The binding site on this TIGR00725 family protein posed a problem of mixed chemistry. Its glycine-rich loops offered backbone groups that need precisely placed polar partners, while hydrophobic, aromatic and charged side chains lay close by. An 86-residue helical minibinder had to accommodate all of these on one surface.

Target sequence: MGLKNKRRIAIFGAGICDDEIYQLAYEVGRLLAPKAIVYTGGLGGVMEAASKGALEAGGLTVGILPGNRAQDANPYVLVPIITSMGEARNMILVKTAEVAIAISGSYGTLSEIALALKAWKPVIGLKTWPNIEGVTYVDTPEEAVAQAFEALKVTKEQI

Starting binder sequence: DLMTAEDLVELLKELGFTDEKVLKVAKKHYKKMIEVVDNGEDIDEEIKAELDEDLEEIVSDNPQKGAVLYLIVVQNAYDYKREKNQ

This is the structural model for those sequences.
Amino acid sequence: MGLKNKRRIAIFGAGICDDEIYQLAYEVGRLLAPKAIVYTGGLGGVMEAASKGALEAGGLTVGILPGNRAQDANPYVLVPIITSMGEARNMILVKTAEVAIAISGSYGTLSEIALALKAWKPVIGLKTWPNIEGVTYVDTPEEAVAQAFEALKVTKEQI
Amino acid sequence: DLMTAEDLVELLKELGFTDEKVLKVAKKHYKKMIEVVDNGEDIDEEIKAELDEDLEEIVSDNPQKGAVLYLIVVQNAYDYKREKNQ
């Protein structure tokens, strides 16, 4: 109902992850759902977990897919965006997001972090690539969500 | 024209990647990915994760190089898929 008031928050992370990382991503998605539309690359692992957490909490979930088929999306993506752009679609994800939360991940996630920082988007890091200048590091899903919304307040004031 | 695994190796050499371990890993994974596409399937998340693991073993001290190699291999595999479906 209040979709115009929802913020656009991206989740970065790998398409395969262990159960501990899955639960962290699920909880981030769940906590974001009341106030944010959750955007991901639409595939498995962290992307799936965050989508699941958000959807089960009644949130809207968008997946920016690399391929040409909507059915490639994990089951918790309500709105699949089909691009056929491969990894290049990550710039769509980055430009759409107001804030990104990177959760664990490997080289694909590192490239998303770099794109987001280049695009002047706040990046919150949870169990991900350490010591990247410009990333705000947190230890819990609750902190990740709190810092994401704090970043939105600071950006607004700096206009 | 569809890019072969040999074409990918030549591209990497032109970009300055001459380490044989790097070239072998890139060739191996690109070959797997285009084979999946040739069989009418999508590029597997498991194959991408295997690439991450092999890259981490050989370029762990240079994450930027790992990310560049990952993007070159995976993006060219998606480009192969797109061209095959035309």

All structures and binding effects here were computed, and no binder was made or assayed. Each design was compared with the parent sequence, the best one available at that point, and every mutation was in the binder.

E56Q/Q75M caused a large predicted loss of binding. In the parent, binder Q75 on helix 4 hydrogen-bonded to the backbone of target M85, E87 and A88, whereas E56 on helix 3 only grazed target Y107. The variant could not be placed reliably on the target. Methionine lacks the amide that made those bonds, a likely cause, although the two mutations were not separated.

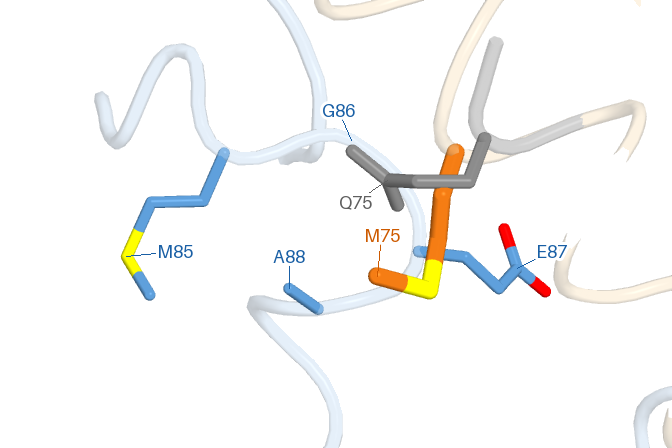
Q75M beside target M85, G86, E87 and A88, with the old side chain in gray, the new one in orange and target residues in blue. Here and below, any dashes link polar atoms that lie close in one sampled model; only those that persist from model to model count as bonds in the text.

With E46W/L71R, the modelled interface deteriorated sharply. Binder E46 had been at the fringe of target I16, and L71 had rested against target E87 and S111. No dependable binding mode remained. Arginine might in principle pair with E87, but both replacements were larger than the originals, and either could have crowded the interface.

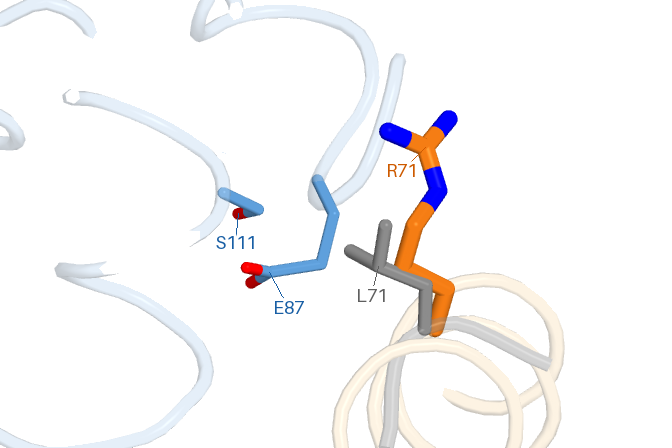
L71R, overlaid on the parent pose, with target E87 and S111.

Predicted binding was much weaker for L55N/G66K. Binder L55 had lain against the ring of target Y107, which G66 approached only marginally. The variant's position was too uncertain to assign contacts. Exchanging leucine for a polar amide and adding a long charged side chain nearby may each have spoiled the fit around that tyrosine.

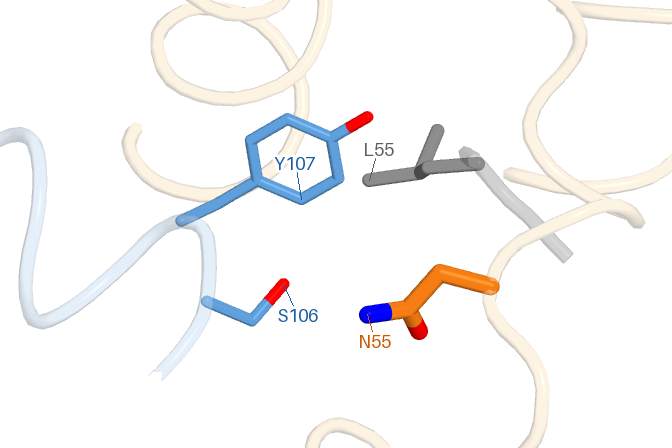
L55N, superimposed on the parent pose, near target S106 and Y107.

A67L/K81E also gave a large predicted loss. The methyl group of binder A67 had fitted against target Y107 and L110, while K81 skirted target G67, N68 and D72. No well-defined complex emerged. Leucine may have been too large for the alanine's space, and glutamate may have been repelled by D72.

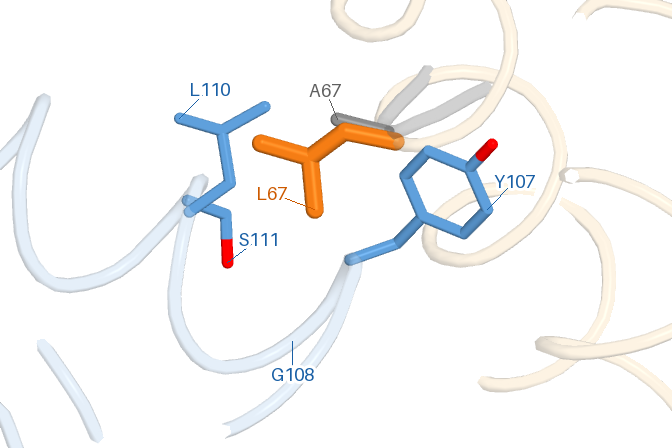
A67L, placed on the parent pose, among target Y107, G108, L110 and S111.

D42R/E45L made predicted binding far weaker. Binder D42, in a loop, had formed a salt bridge with target R69 while also lying near the like-charged target D72. Binder E45 had lain along target G15, I16 and L43. The variant had no reliable placement, so it remained unclear whether a positive charge beside R69 or a nonpolar branch beside the glycine-rich loops was responsible.

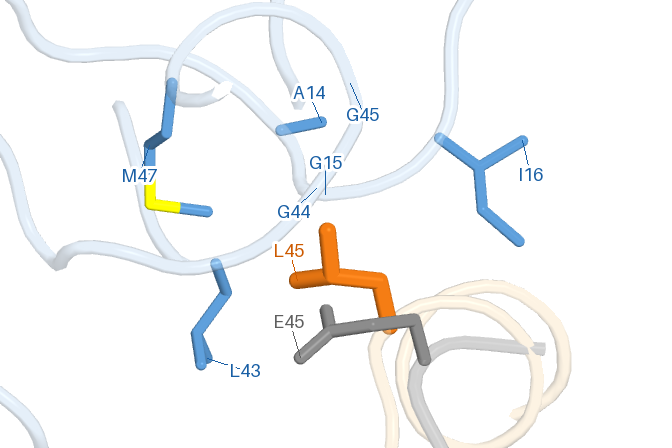
E45L, overlaid on the parent pose, with target G15, I16, L43, G44 and neighboring residues.

Q75E alone produced a severe deterioration of the modelled interface. The hydrogen bonds from binder Q75 to the backbone of target M85, E87 and A88 gave way to an undefined binding mode. Glutamate has nearly the shape of glutamine, but it cannot donate a hydrogen bond and brings negative charge toward target E87. The result suggested that the neutral amide mattered, beyond simply filling space.

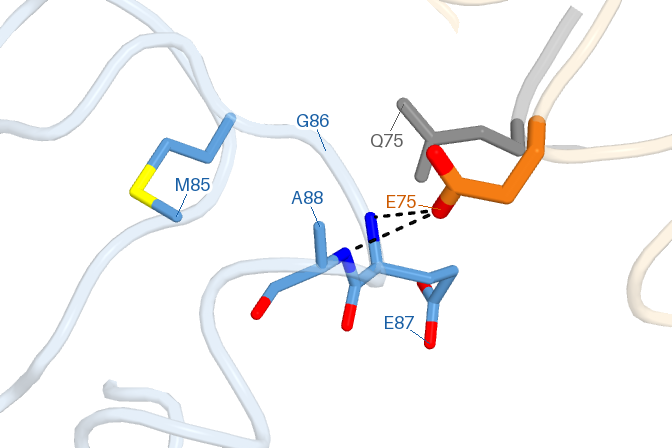
Q75E beside the target segment from M85 to A88.

E53K/L71N gave a predicted gain in binding. Where binder L71 had only rested against target E87 and S111, N71 hydrogen-bonded to S111. Binder E56 also acquired a hydrogen bond to target S106 and closer contact with Y107. Position 53 made no persistent target contact with either residue. A compact amide plausibly suited the serine hydroxyl better than leucine did, although an indirect contribution from K53 could not be excluded. This design became the parent sequence.

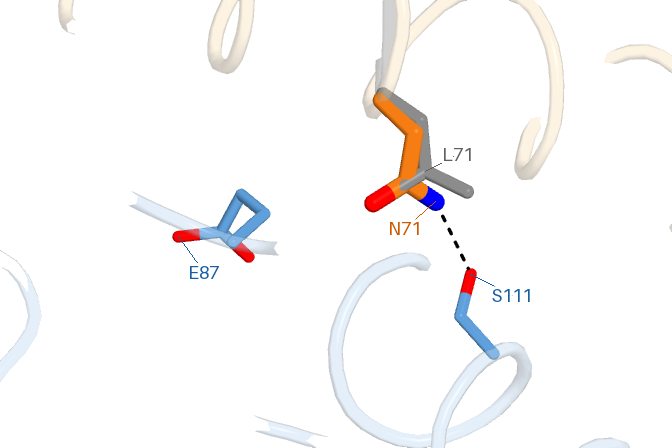
L71N with target E87 and S111.

For Y70F, predicted binding was much weaker. Binder F70 lay against target Y107 and G108 just as Y70 had, and binder K48 even gained a salt bridge with target E87. The contacts did not explain the loss, but the only chemical change was removal of the tyrosine hydroxyl.

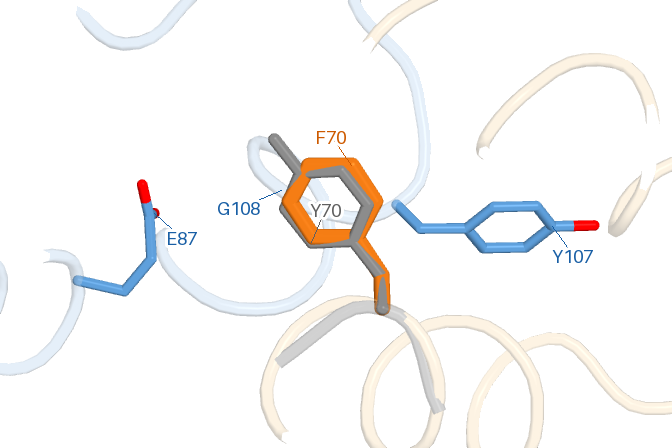
Y70F near target E87, Y107 and G108.

G66M led to a large predicted loss. Binder G66 had made only glancing contact with target Y107, yet with methionine there the binder had no dependable position. As with the earlier lysine, the added side chain may have occupied room needed for helix 4 to approach the target.

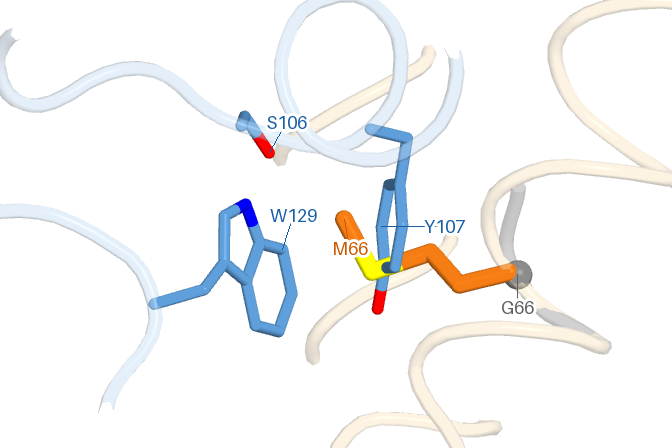
G66M, superimposed on the parent pose, with target S106, Y107 and W129.

The modelled interface deteriorated greatly with D52N/Q75N. Binder D52 had hydrogen-bonded to target S106 and the backbone of Y107, whereas N52 merely lay against S106. Binder N75 kept the bond to the backbone of target E87 but lost those to M85 and A88. A new salt bridge from binder K48 to target E87 did not compensate. Asparagine was probably too short at 75 and a poorer acceptor than aspartate at 52, though their separate effects were unknown.

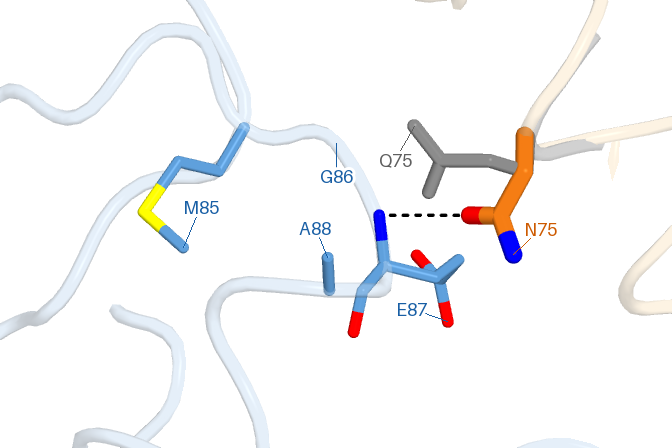
Q75N alongside target M85, G86, E87 and A88.

Q75Y/K81S left predicted binding far weaker. Binder K81 had only brushed target N68, while Q75 had held the backbone of target M85, E87 and A88. The variant could not be positioned with confidence. A rigid phenol was unlikely to reproduce the amide's bonding geometry, consistent with the other substitutions at 75, but K81S may also have contributed.

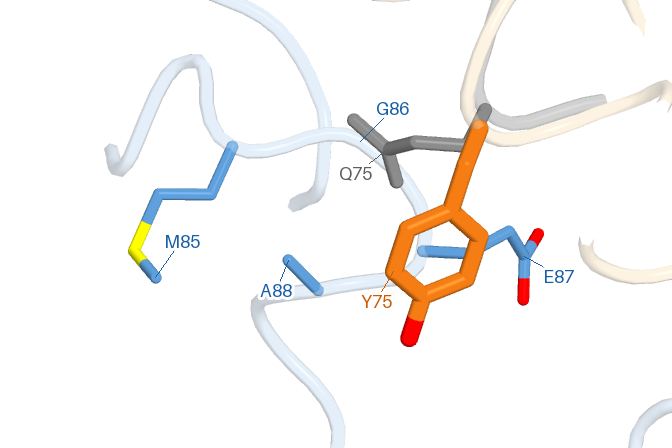
Q75Y next to target residues M85 through A88.

A large predicted loss followed D42G/Q64L. Binder G42 made no persistent target contact, giving up the salt bridge with target R69 along with the unfavorable proximity to D72. Binder position 64 remained at the edge of target L110. Glycine may have loosened the loop while offering no polar partner in return, although the leucine's effect was not isolated.

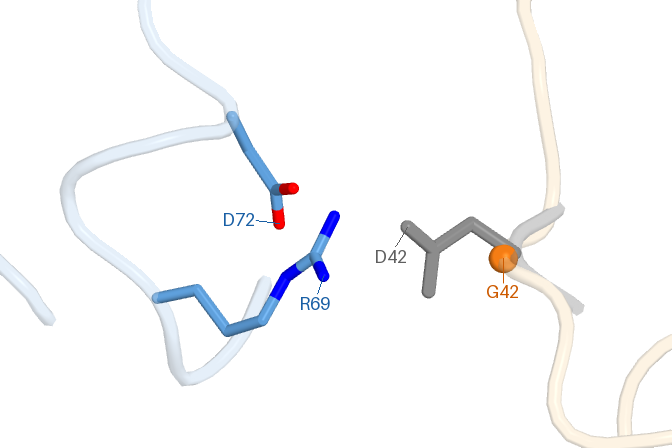
D42G with target R69 and D72.

The modelled interface improved with E45D/K81M. Binder D45 retained contact with target G15 and I16, lost that with L43, and formed a hydrogen bond to the backbone of G44. Binder A49 also settled against target I16. At binder position 81, a slight contact shifted from target N68 to G67. The shorter acid probably placed its carboxylate better against the loop backbone, but the gain belonged to the pair. Both mutations were carried into the parent sequence.

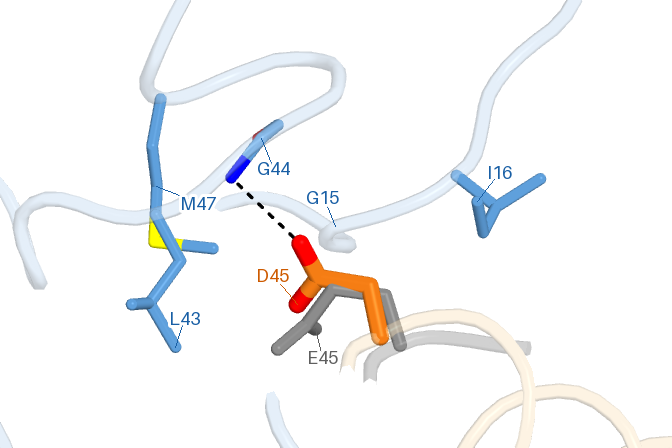
E45D among target G15, I16, L43, G44 and M47.

Predicted binding became much weaker with P63L/A67V. Binder P63 had lain against target W129, and A67 against target Y107, but the variant yielded no reliable complex. Proline rings fit well on aromatic faces, and valine, like leucine before it, added bulk at 67. Either change could have disturbed the seating of helix 4.

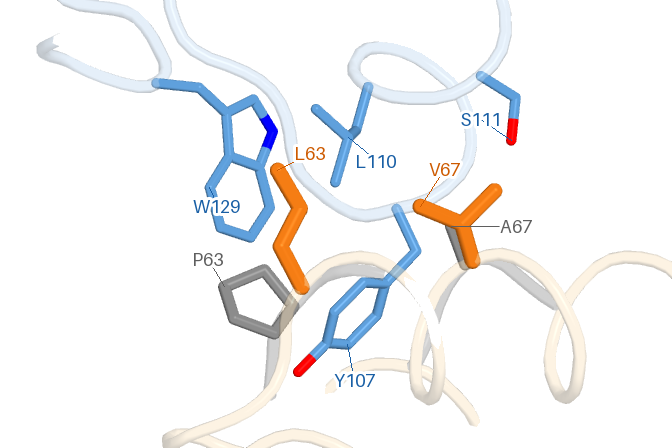
P63L and A67V, overlaid on the parent pose, with target Y107, L110, S111 and W129.

E46I resulted in a large predicted loss. Binder E46 lay against target I16 in this parent, whereas I46 made no lasting target contact, and the hydrogen bond from binder D52 to target S106 disappeared. Greater hydrophobicity thus did not secure contact with I16. The β-branched residue may have altered how helix 3 sat on the target.

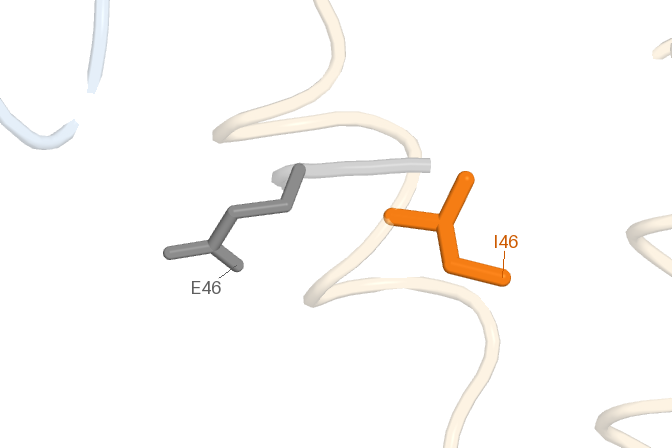
E46I, with the parent binder laid onto the new pose and no target residue near enough to be drawn.

G66Y/Q75K caused the modelled interface to deteriorate severely, and no dependable placement was found. Tyrosine added bulk where binder G66 had narrowly cleared target Y107. Lysine can donate hydrogen bonds but cannot accept them, so it was unlikely to match the bonding of binder Q75 to the backbone of target M85, E87 and A88. Both positions had already proved sensitive to single mutations.

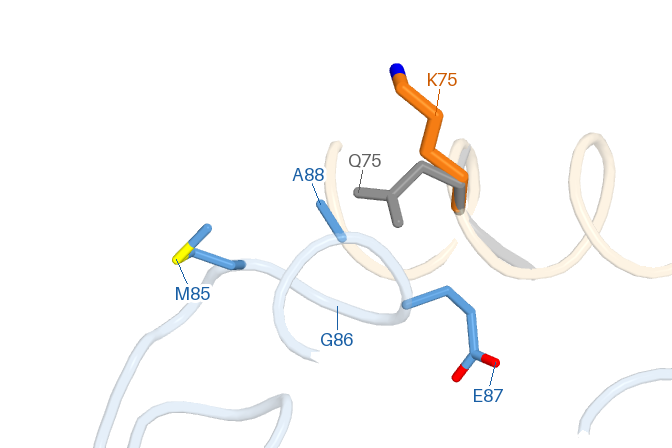
Q75K, placed on the parent pose, beside target M85, G86, E87 and A88.

With D42S, predicted binding was stronger. In this parent, binder D42 no longer formed the salt bridge with target R69 but still lay near the negative charge of target D72. S42 instead hydrogen-bonded to D72. The hydroxyl apparently turned a repulsion into a favorable contact, which neither glycine nor arginine had been seen to make. The mutation was retained.

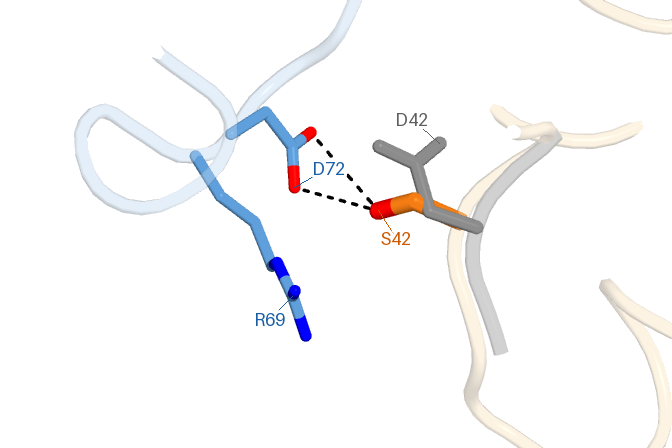
D42S with target R69 and D72.

The best design overall was D42S/E45D/E53K/L71N/K81M, which showed a large predicted gain over the starting binder and a confidently modelled interface.

Final binder sequence: DLMTAEDLVELLKELGFTDEKVLKVAKKHYKKMIEVVDNGESIDDEIKAELDKDLEEIVSDNPQKGAVLYNIVVQNAYDYMREKNQ

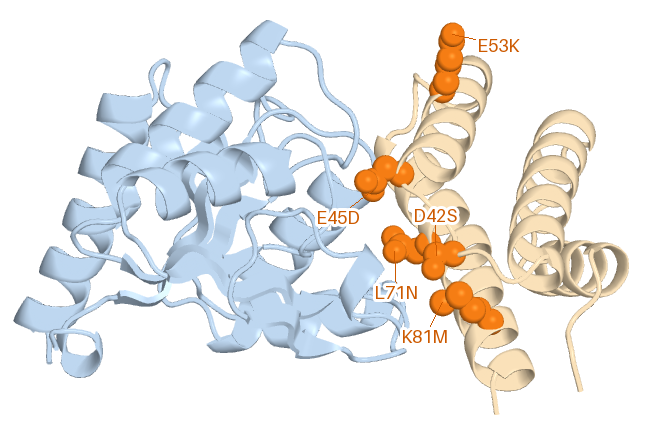
The final complex, with the target in pale blue, the binder in pale orange and side chains that differ from the start as orange spheres.

Overall, the predictions favored a binder with well-placed polar groups around a close-fitting nonpolar patch. Binder position 75 called for glutamine against the backbone of target M85, E87 and A88, and every design that replaced it was predicted to bind far more weakly. Short polar residues were favored elsewhere: binder S42 at target D72, D45 at the backbone of target G44, N71 at target S111 and D52 at target S106, although the evidence for the last three came from paired mutations. Binder E56 also bonded to target S106, and R82 to the backbone of target S84.

Around target Y107, the favored binder residues were L55, Y70 with its hydroxyl, and the small G66 and A67. Binder P63 met target W129, E46 and A49 met target I16, V74 met target E87, and Y78 covered target P66, G67 and G86. The predictions argued against added bulk at binder positions 66 and 67, an unpartnered acid beside target D72, and replacing polar interface residues with hydrophobic ones in the expectation of tighter packing.